The target is N-(5'-phosphoribosyl)anthranilate isomerase from the Terrabacteria group, possibly a single domain of it: MTRIKICGVMSASAAAVAAAAGADAIGLVFASSRRQVTVDQARQIIAELPPFITKVGVFVDDDPARVRDIAAAVPLDMIQLHGSESPGYCAALALPALKAIRMRDGRSAAAMDGYRVAGFLLDSFEPDLAGGTGKPFNWELAAGLRAPAPLILAGGLTPENVQRALEIVRPYGVDVSSGVETDGRKDPGKIREFVARVRGWNGTR

The starting binder is a nanobody: QLQLVESGGGLVQAGGSMRLSCAASRNVFYFAMGWHRQAPGKQRELVAKIFDDITNYADSVKGRFTISRDNTKNTVYLQMNSLKVEDTAVYYCAAILPSLDIYYWGQGTQVTVSS

Residues are numbered sequentially along each chain, with no antibody numbering scheme. The site is mostly loops, including target Ser32 to Arg35, Val60 and Asp61, His82 to Ser84, Arg104, and Phe125 to Leu129, while strands supply target Val58, Arg102 and Asp123. All three binding loops of the nanobody, CDR1, CDR2 and CDR3, reach it. Every structure here is a computed prediction, and every outcome is judged from that modelled interface rather than measured. Each mutant is compared with the parent sequence, the best design so far.

What does isoleucine in place of Leu97 do in CDR3? It makes binding more likely, by the model, and is carried forward. Both side chains rest against target Val60 and His82. Nearby, the backbone of binder Tyr103 gains a hydrogen bond to target Ser32, while binder Ile102 leaves target Ser33. Branching closer to the backbone may settle the loop differently.

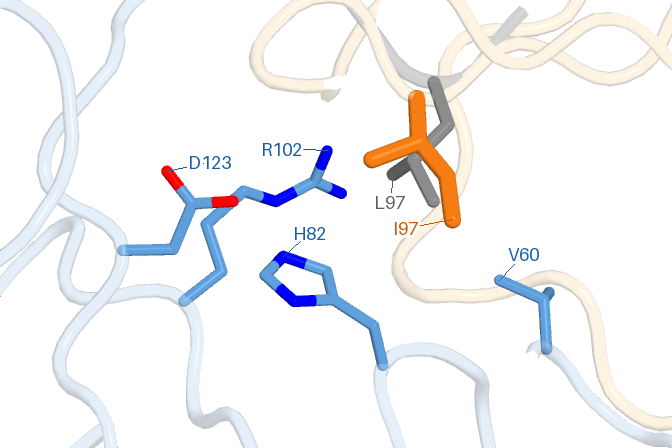
Isoleucine (orange) in place of Leu97 (gray), with target Val60, His82, Arg102 and Asp123 in blue. Throughout, dashed lines are the polar contacts of just the one model drawn; only those that persist from model to model count as bonds in the text.

How about methionine in place of Tyr30 in CDR1, with tryptophan in place of Phe51 in CDR2? The model finds this mutant more likely to bind, and both changes stay. The tyrosine touches target Arg102, whereas the flexible methionine also reaches target His82, Gly83, Ala100 and Ile101. Tryptophan keeps the phenylalanine's contacts with target Arg102 and Pro127, and binder Asp52 gains a salt bridge to that arginine. Broader packing may help, though neither change is tested alone.

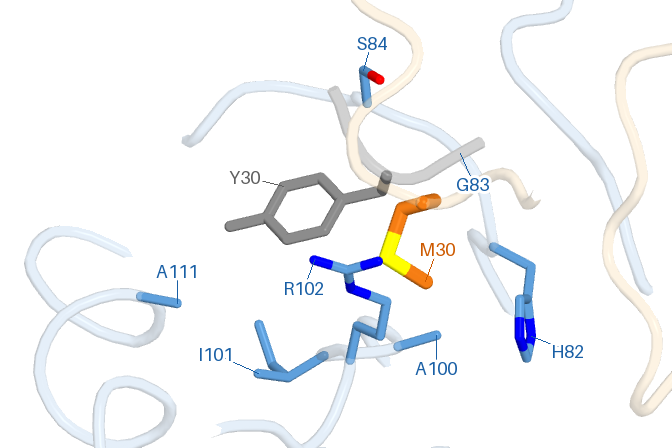
Methionine in place of Tyr30, with target His82, Gly83, Ala100, Ile101 and Arg102.

What follows from threonine in place of Asn27 in CDR1 and isoleucine in place of Asp101 in CDR3? Binding is predicted to be less likely, so the parent sequence stands. Threonine keeps the backbone hydrogen bond to target Ser84 but loses the packing. Isoleucine touches target Arg35, giving up a salt bridge to target Arg34 and a backbone bond to target Ser33. A hydrocarbon plausibly suits this basic loop poorly.

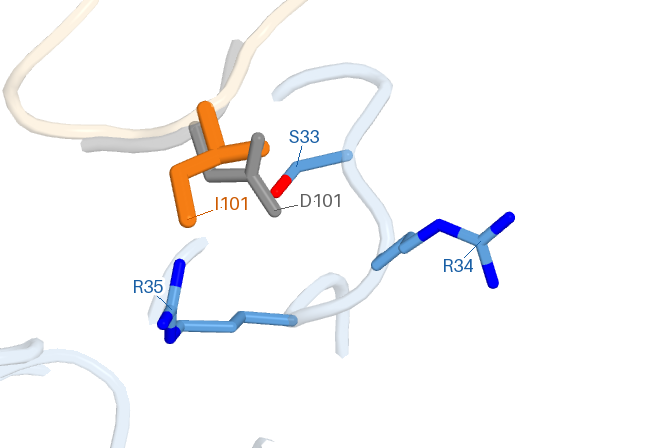
Isoleucine in place of Asp101, beside target Ser33, Arg34 and Arg35.

And aspartate in place of Phe29 in CDR1, with arginine in place of Tyr103 in CDR3? This mutant is more likely to bind, by the model, and becomes the parent sequence. Where the ring lies against target Arg102 and Arg104, aspartate forms a salt bridge with the latter. Position 103 holds target Ser32 through its backbone either way. Charge pairing is a possible explanation, but binder Asn56 also gains a hydrogen bond to the backbone of target Leu129.

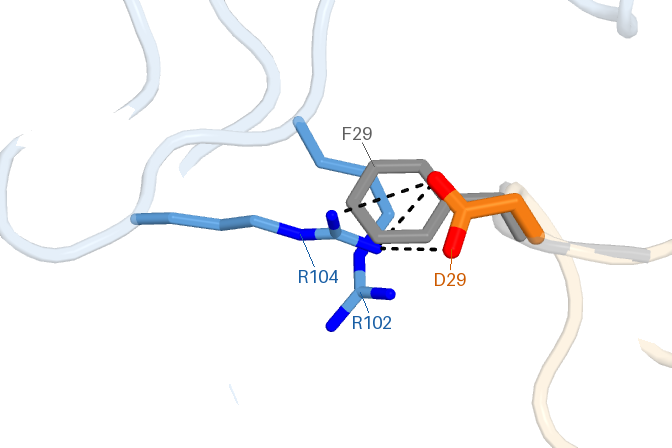
Aspartate in place of Phe29, with target Arg102 and Arg104.

What happens with isoleucine in place of Trp51 and alanine in place of Leu100 in CDR3? The predicted chance of binding is about the same, and neither is kept. Isoleucine retains target Pro127 and trades target Arg102 and Leu129 for Phe125. Alanine only grazes target Ser33 and His82, which leucine contacts directly. The contacts do not explain why these losses cost so little.

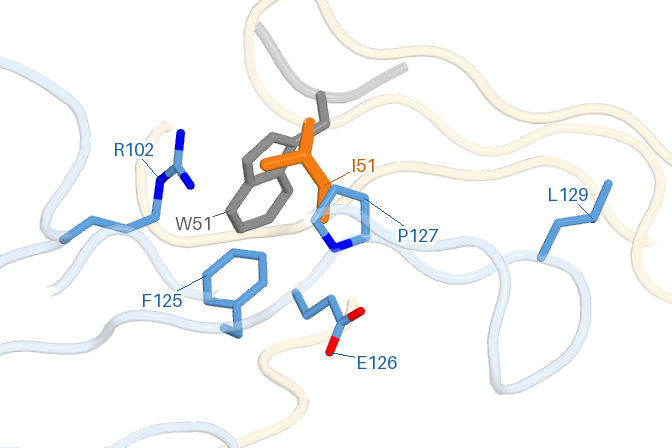
Isoleucine in place of Trp51, near target Arg102, Phe125, Pro127 and Leu129.

How does CDR1 take phenylalanine in place of Asp29 and arginine in place of Met30? The model rates the mutant less likely to bind, and it is dropped. The salt bridge to target Arg104 goes, and arginine merely brushes the patch that methionine covers. A positive charge beside target Arg102 may add to the cost.

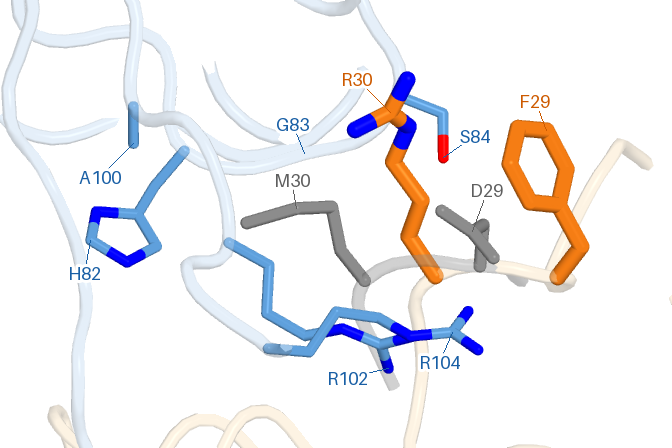
Arginine in place of Met30 and phenylalanine in place of Asp29, with target His82, Arg102 and Arg104.

What of glutamine in place of Met30 together with glutamine in place of Ile102 in CDR3? Binding becomes far less likely, by the model, and both are discarded. In the parent sequence, methionine lies against target His82, Gly83, Ala100 and Arg102, and isoleucine against target Ala31 and Val60. The mutant cannot be placed reliably, so a penalty for putting polar amides at these packing sites is only an inference.

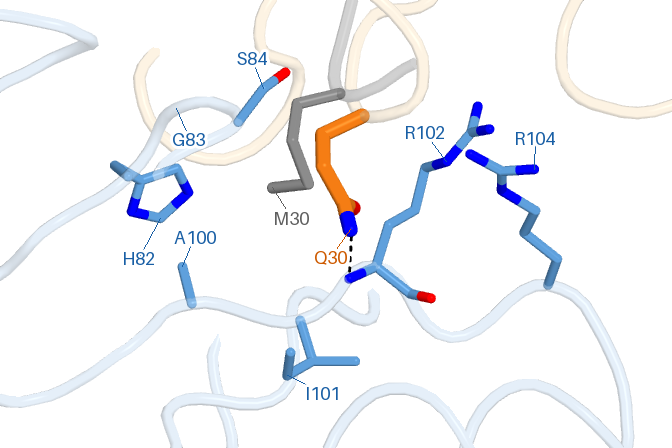
Glutamine in place of Met30, with target His82, Gly83, Ala100 and Arg102.

What if glutamine in place of Met30 comes instead with phenylalanine in place of Asp29? This mutant is computed to be less likely to bind and is set aside. Glutamine touches target Gly83 and bonds to the backbone of target Arg102, but covers less than methionine. Phenylalanine meets target Arg104 without a salt bridge. Since both glutamine mutants share the change at 30, the steeper fall of the previous one suggests that binder position 102 matters.

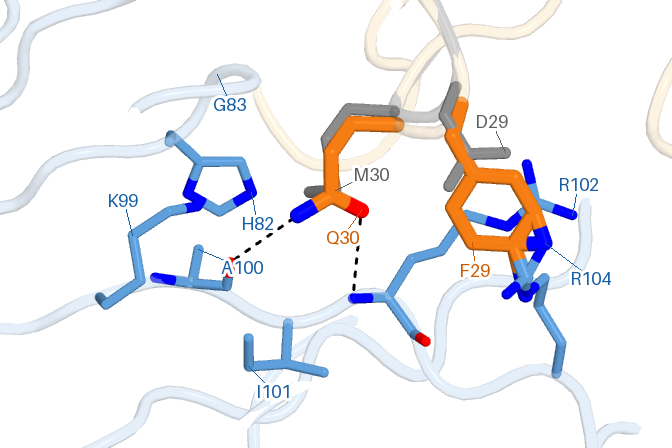
Glutamine in place of Met30 and phenylalanine in place of Asp29, near target Gly83, Arg102 and Arg104.

Where do valine in place of Ile54 in CDR2 and glutamate in place of Asp101 lead? To a mutant about as likely to bind, by the model, so the parent sequence remains. Valine still touches target Leu129, and the longer acid pairs with target Arg35 as well as Arg34. The chemistry is conserved, and the added salt bridge brings no evident net gain.

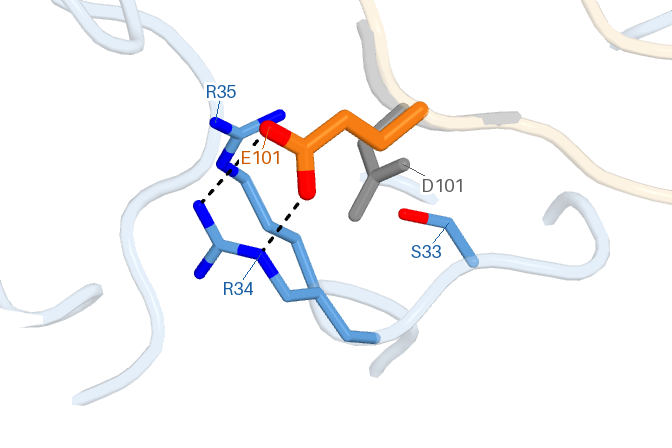
Glutamate in place of Asp101, with target Ser33, Arg34 and Arg35.

How does CDR3 respond to tryptophan in place of Ser99 and arginine in place of Leu100? The model makes binding far less likely, and neither change survives. In the parent sequence, the small serine hydrogen bonds to target Asp123 and leucine sits against target His82. No trustworthy arrangement emerges for the mutant, but the added bulk and charge may be too much for this space.

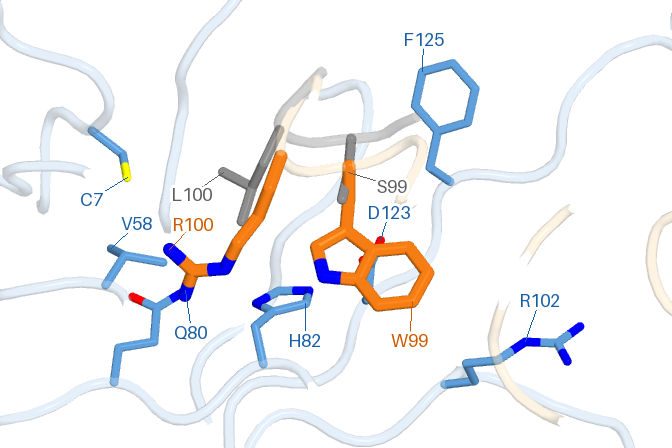
Tryptophan in place of Ser99 and arginine in place of Leu100, laid onto the parent sequence's pose, with target Val58, His82, Asp123 and Phe125.

What about asparagine in place of Trp51, alongside glutamate in place of Asp101? The pair is less likely to bind in the prediction and is left behind. Glutamate again pairs with target Arg34 and Arg35. Asparagine hydrogen bonds to target Arg102 but loses the ring's packing there and on target Pro127 and Leu129. As glutamate is tolerated earlier, suspicion falls on the small polar residue at 51.

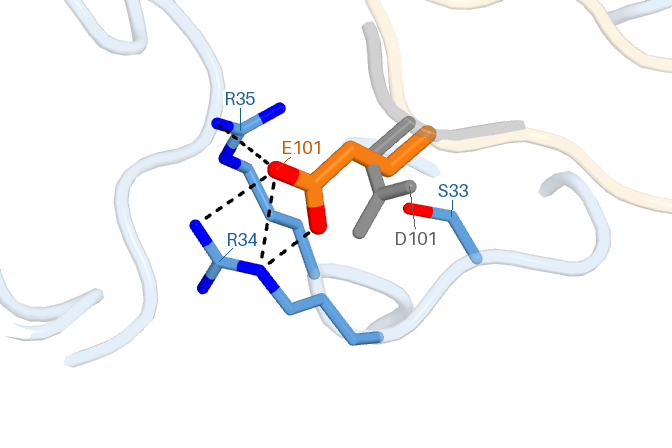
Glutamate in place of Asp101, beside target Ser33, Arg34 and Arg35.

What comes of asparagine in place of Asp52 in CDR2 and phenylalanine in place of Leu100? The modelled likelihood of binding hardly moves, and the parent sequence stays. Asparagine exchanges salt bridges to target Arg102 and Arg104 for a hydrogen bond and packing. Phenylalanine keeps target His82 and extends to target Cys7, Leu121, Ala154 and Asp175. A gain and a loss may be cancelling.

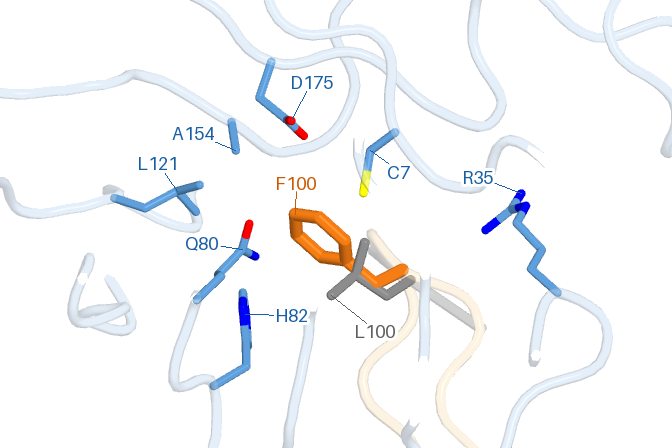
Phenylalanine in place of Leu100, among target Cys7, His82, Leu121, Ala154 and Asp175.

And tyrosine in place of Arg26 in CDR1, with tyrosine in place of Arg103? The model sees no clear difference in the chance of binding, and neither is adopted. A hydrogen bond replaces the salt bridge to target Asp61, and the ring at 26 also reaches target Ser84. That may offset the backbone bonds to target Ser32 lost at position 103.

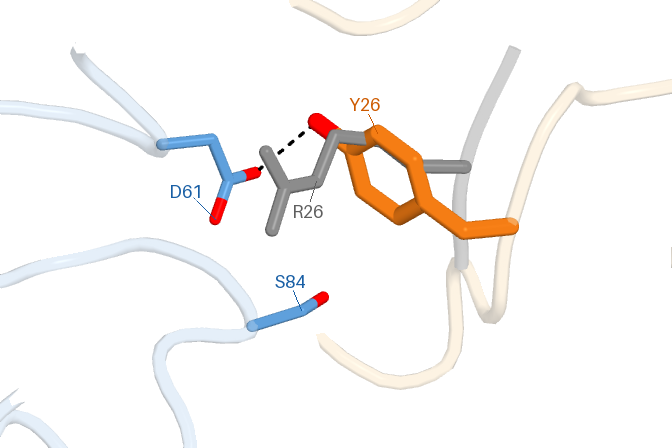
Tyrosine in place of Arg26, with target Asp61 and Ser84.

How do asparagine in place of Met30 and isoleucine in place of its neighbor Phe31 fare? By the model, the mutant is far less likely to bind, and it is rejected. Asparagine leaves the methionine's patch for target Ser84. Isoleucine meets target Gly83, whereas phenylalanine skims target Val60 and Asp61. Binder Asp29 also loses its bonds to target Arg102 and Arg104, suggesting a wider shift of CDR1.

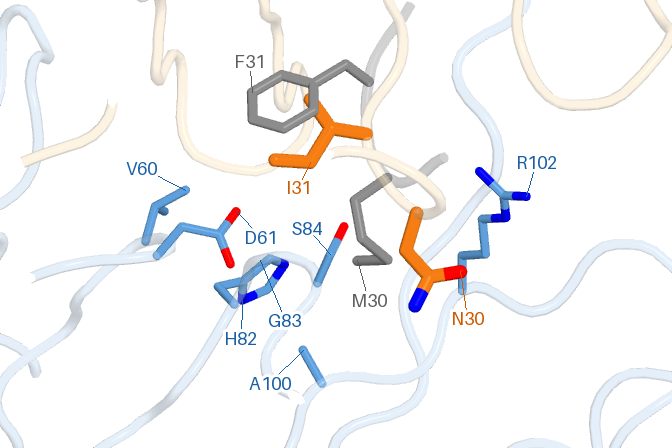
Asparagine in place of Met30 and isoleucine in place of Phe31, with target Val60, Gly83, Ser84 and Arg102.

What is the effect of glycine in place of Asn56 in CDR2 and tyrosine in place of Arg103? Binding is predicted to be about equally likely, so nothing is carried forward. Glycine gives up the hydrogen bond and most of the contact with target Leu129, which thus seem dispensable. Tyrosine preserves the bonds to target Ser32, as befits a contact made through the backbone.

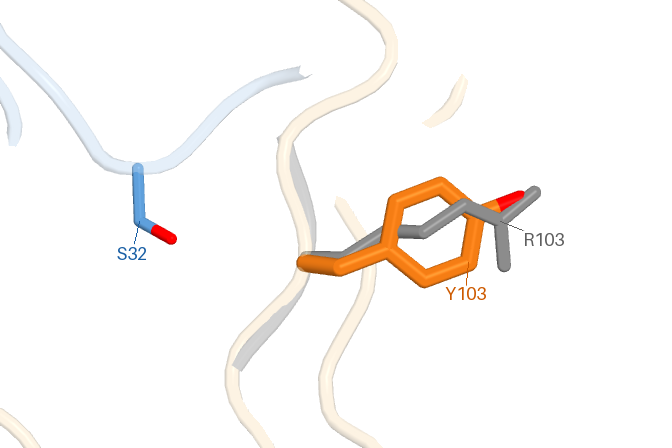
Tyrosine in place of Arg103, beside target Ser32.

What if asparagine in place of Met30 is paired with valine in place of Trp51? The model calls it roughly even, and the parent sequence holds. Asparagine swaps the methionine's packing for a hydrogen bond to target Arg104, and valine scarcely reaches target Arg102 and Phe125. The contacts leave this tolerance unexplained, but asparagine at 30 evidently need not cause a large fall.

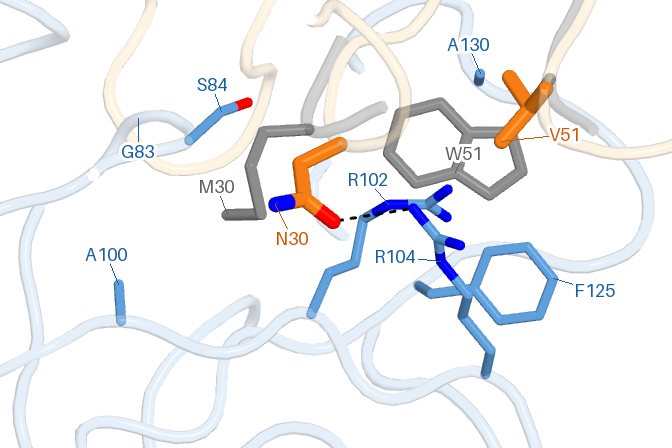
Asparagine in place of Met30 and valine in place of Trp51, with target Arg102, Arg104 and Phe125.

How about leucine in place of Arg26 and threonine in place of Met30? The computed prospect of binding is much the same, and neither is retained. Leucine touches target Asp61 without the salt bridge, and threonine trades the methionine's packing for a hydrogen bond to target Ser84. A short polar residue at 30 can apparently get by with another partner.

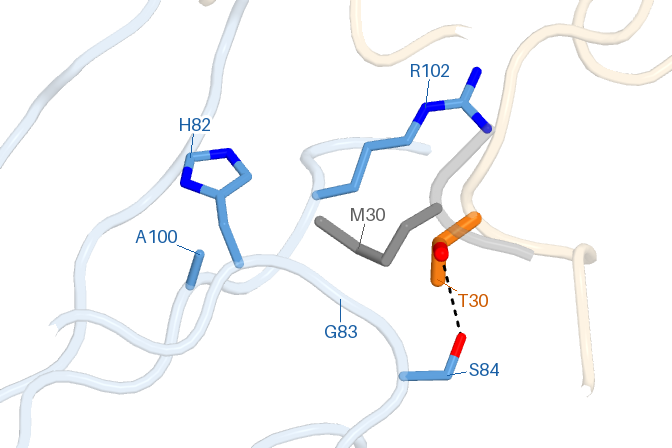
Threonine in place of Met30, near target His82, Gly83, Ser84 and Arg102.

What do arginine in place of Ile54 and valine in place of Ile102 bring? A mutant more likely to bind, by the model, and both are kept. Position 54 exchanges packing on target Leu129 for a salt bridge to target Glu126, while valine still covers target Ala31 and Val60. Binder Leu100 gains contact with target Val58, though binder Asp29 loses its salt bridge. The new charge pair and a closer CDR3 fit could each contribute.

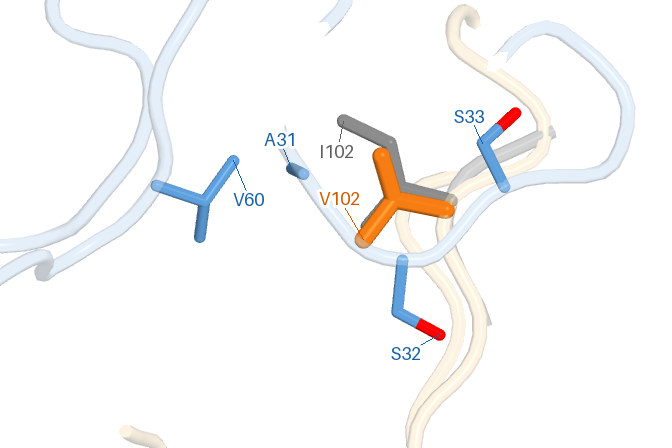
Valine in place of Ile102, with target Ala31, Ser32, Ser33 and Val60.

This last mutant is the best design overall: QLQLVESGGGLVQAGGSMRLSCAASRNVDMFAMGWHRQAPGKQRELVAKIWDDRTNYADSVKGRFTISRDNTKNTVYLQMNSLKVEDTAVYYCAAIIPSLDVRYWGQGTQVTVSS

It carries Asp29, Met30, Trp51, Arg54, Ile97, Val102 and Arg103. By the model it is far more likely to bind than the start, although its interface is predicted with only moderate confidence.

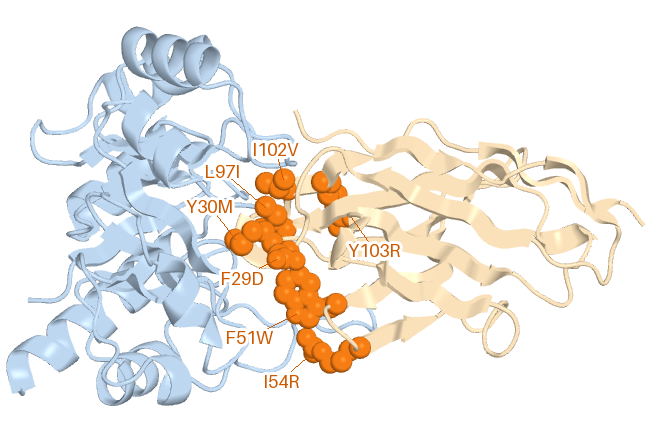
The whole final complex, with the target pale blue, the binder pale orange and the changed side chains as orange spheres.

What, then, does this target want from a binder? In CDR3, the predictions favor nonpolar side chains at 97, 100 and 102, against target Ala31, Val58, Val60 and His82. They also favor a small hydrogen bonder at 99 for target Asp123 and an acid at 101 for target Arg34. In the other loops, they favor acids at 29 and 52 near target Arg102 and Arg104, arginine at 54 facing target Glu126, and broad packing from methionine at 30 and tryptophan at 51, though some smaller replacements hold level. Binder positions 26, 56 and 103 appear permissive.

The predictions argue against combining bulk at 99 with positive charge at 100, making both 30 and 102 polar, or pairing asparagine at 30 with isoleucine at 31. Losing the acid at 101 and placing asparagine at 51 also look risky. Only isoleucine at 97 is tested alone, so the other preferences remain inferences from paired changes.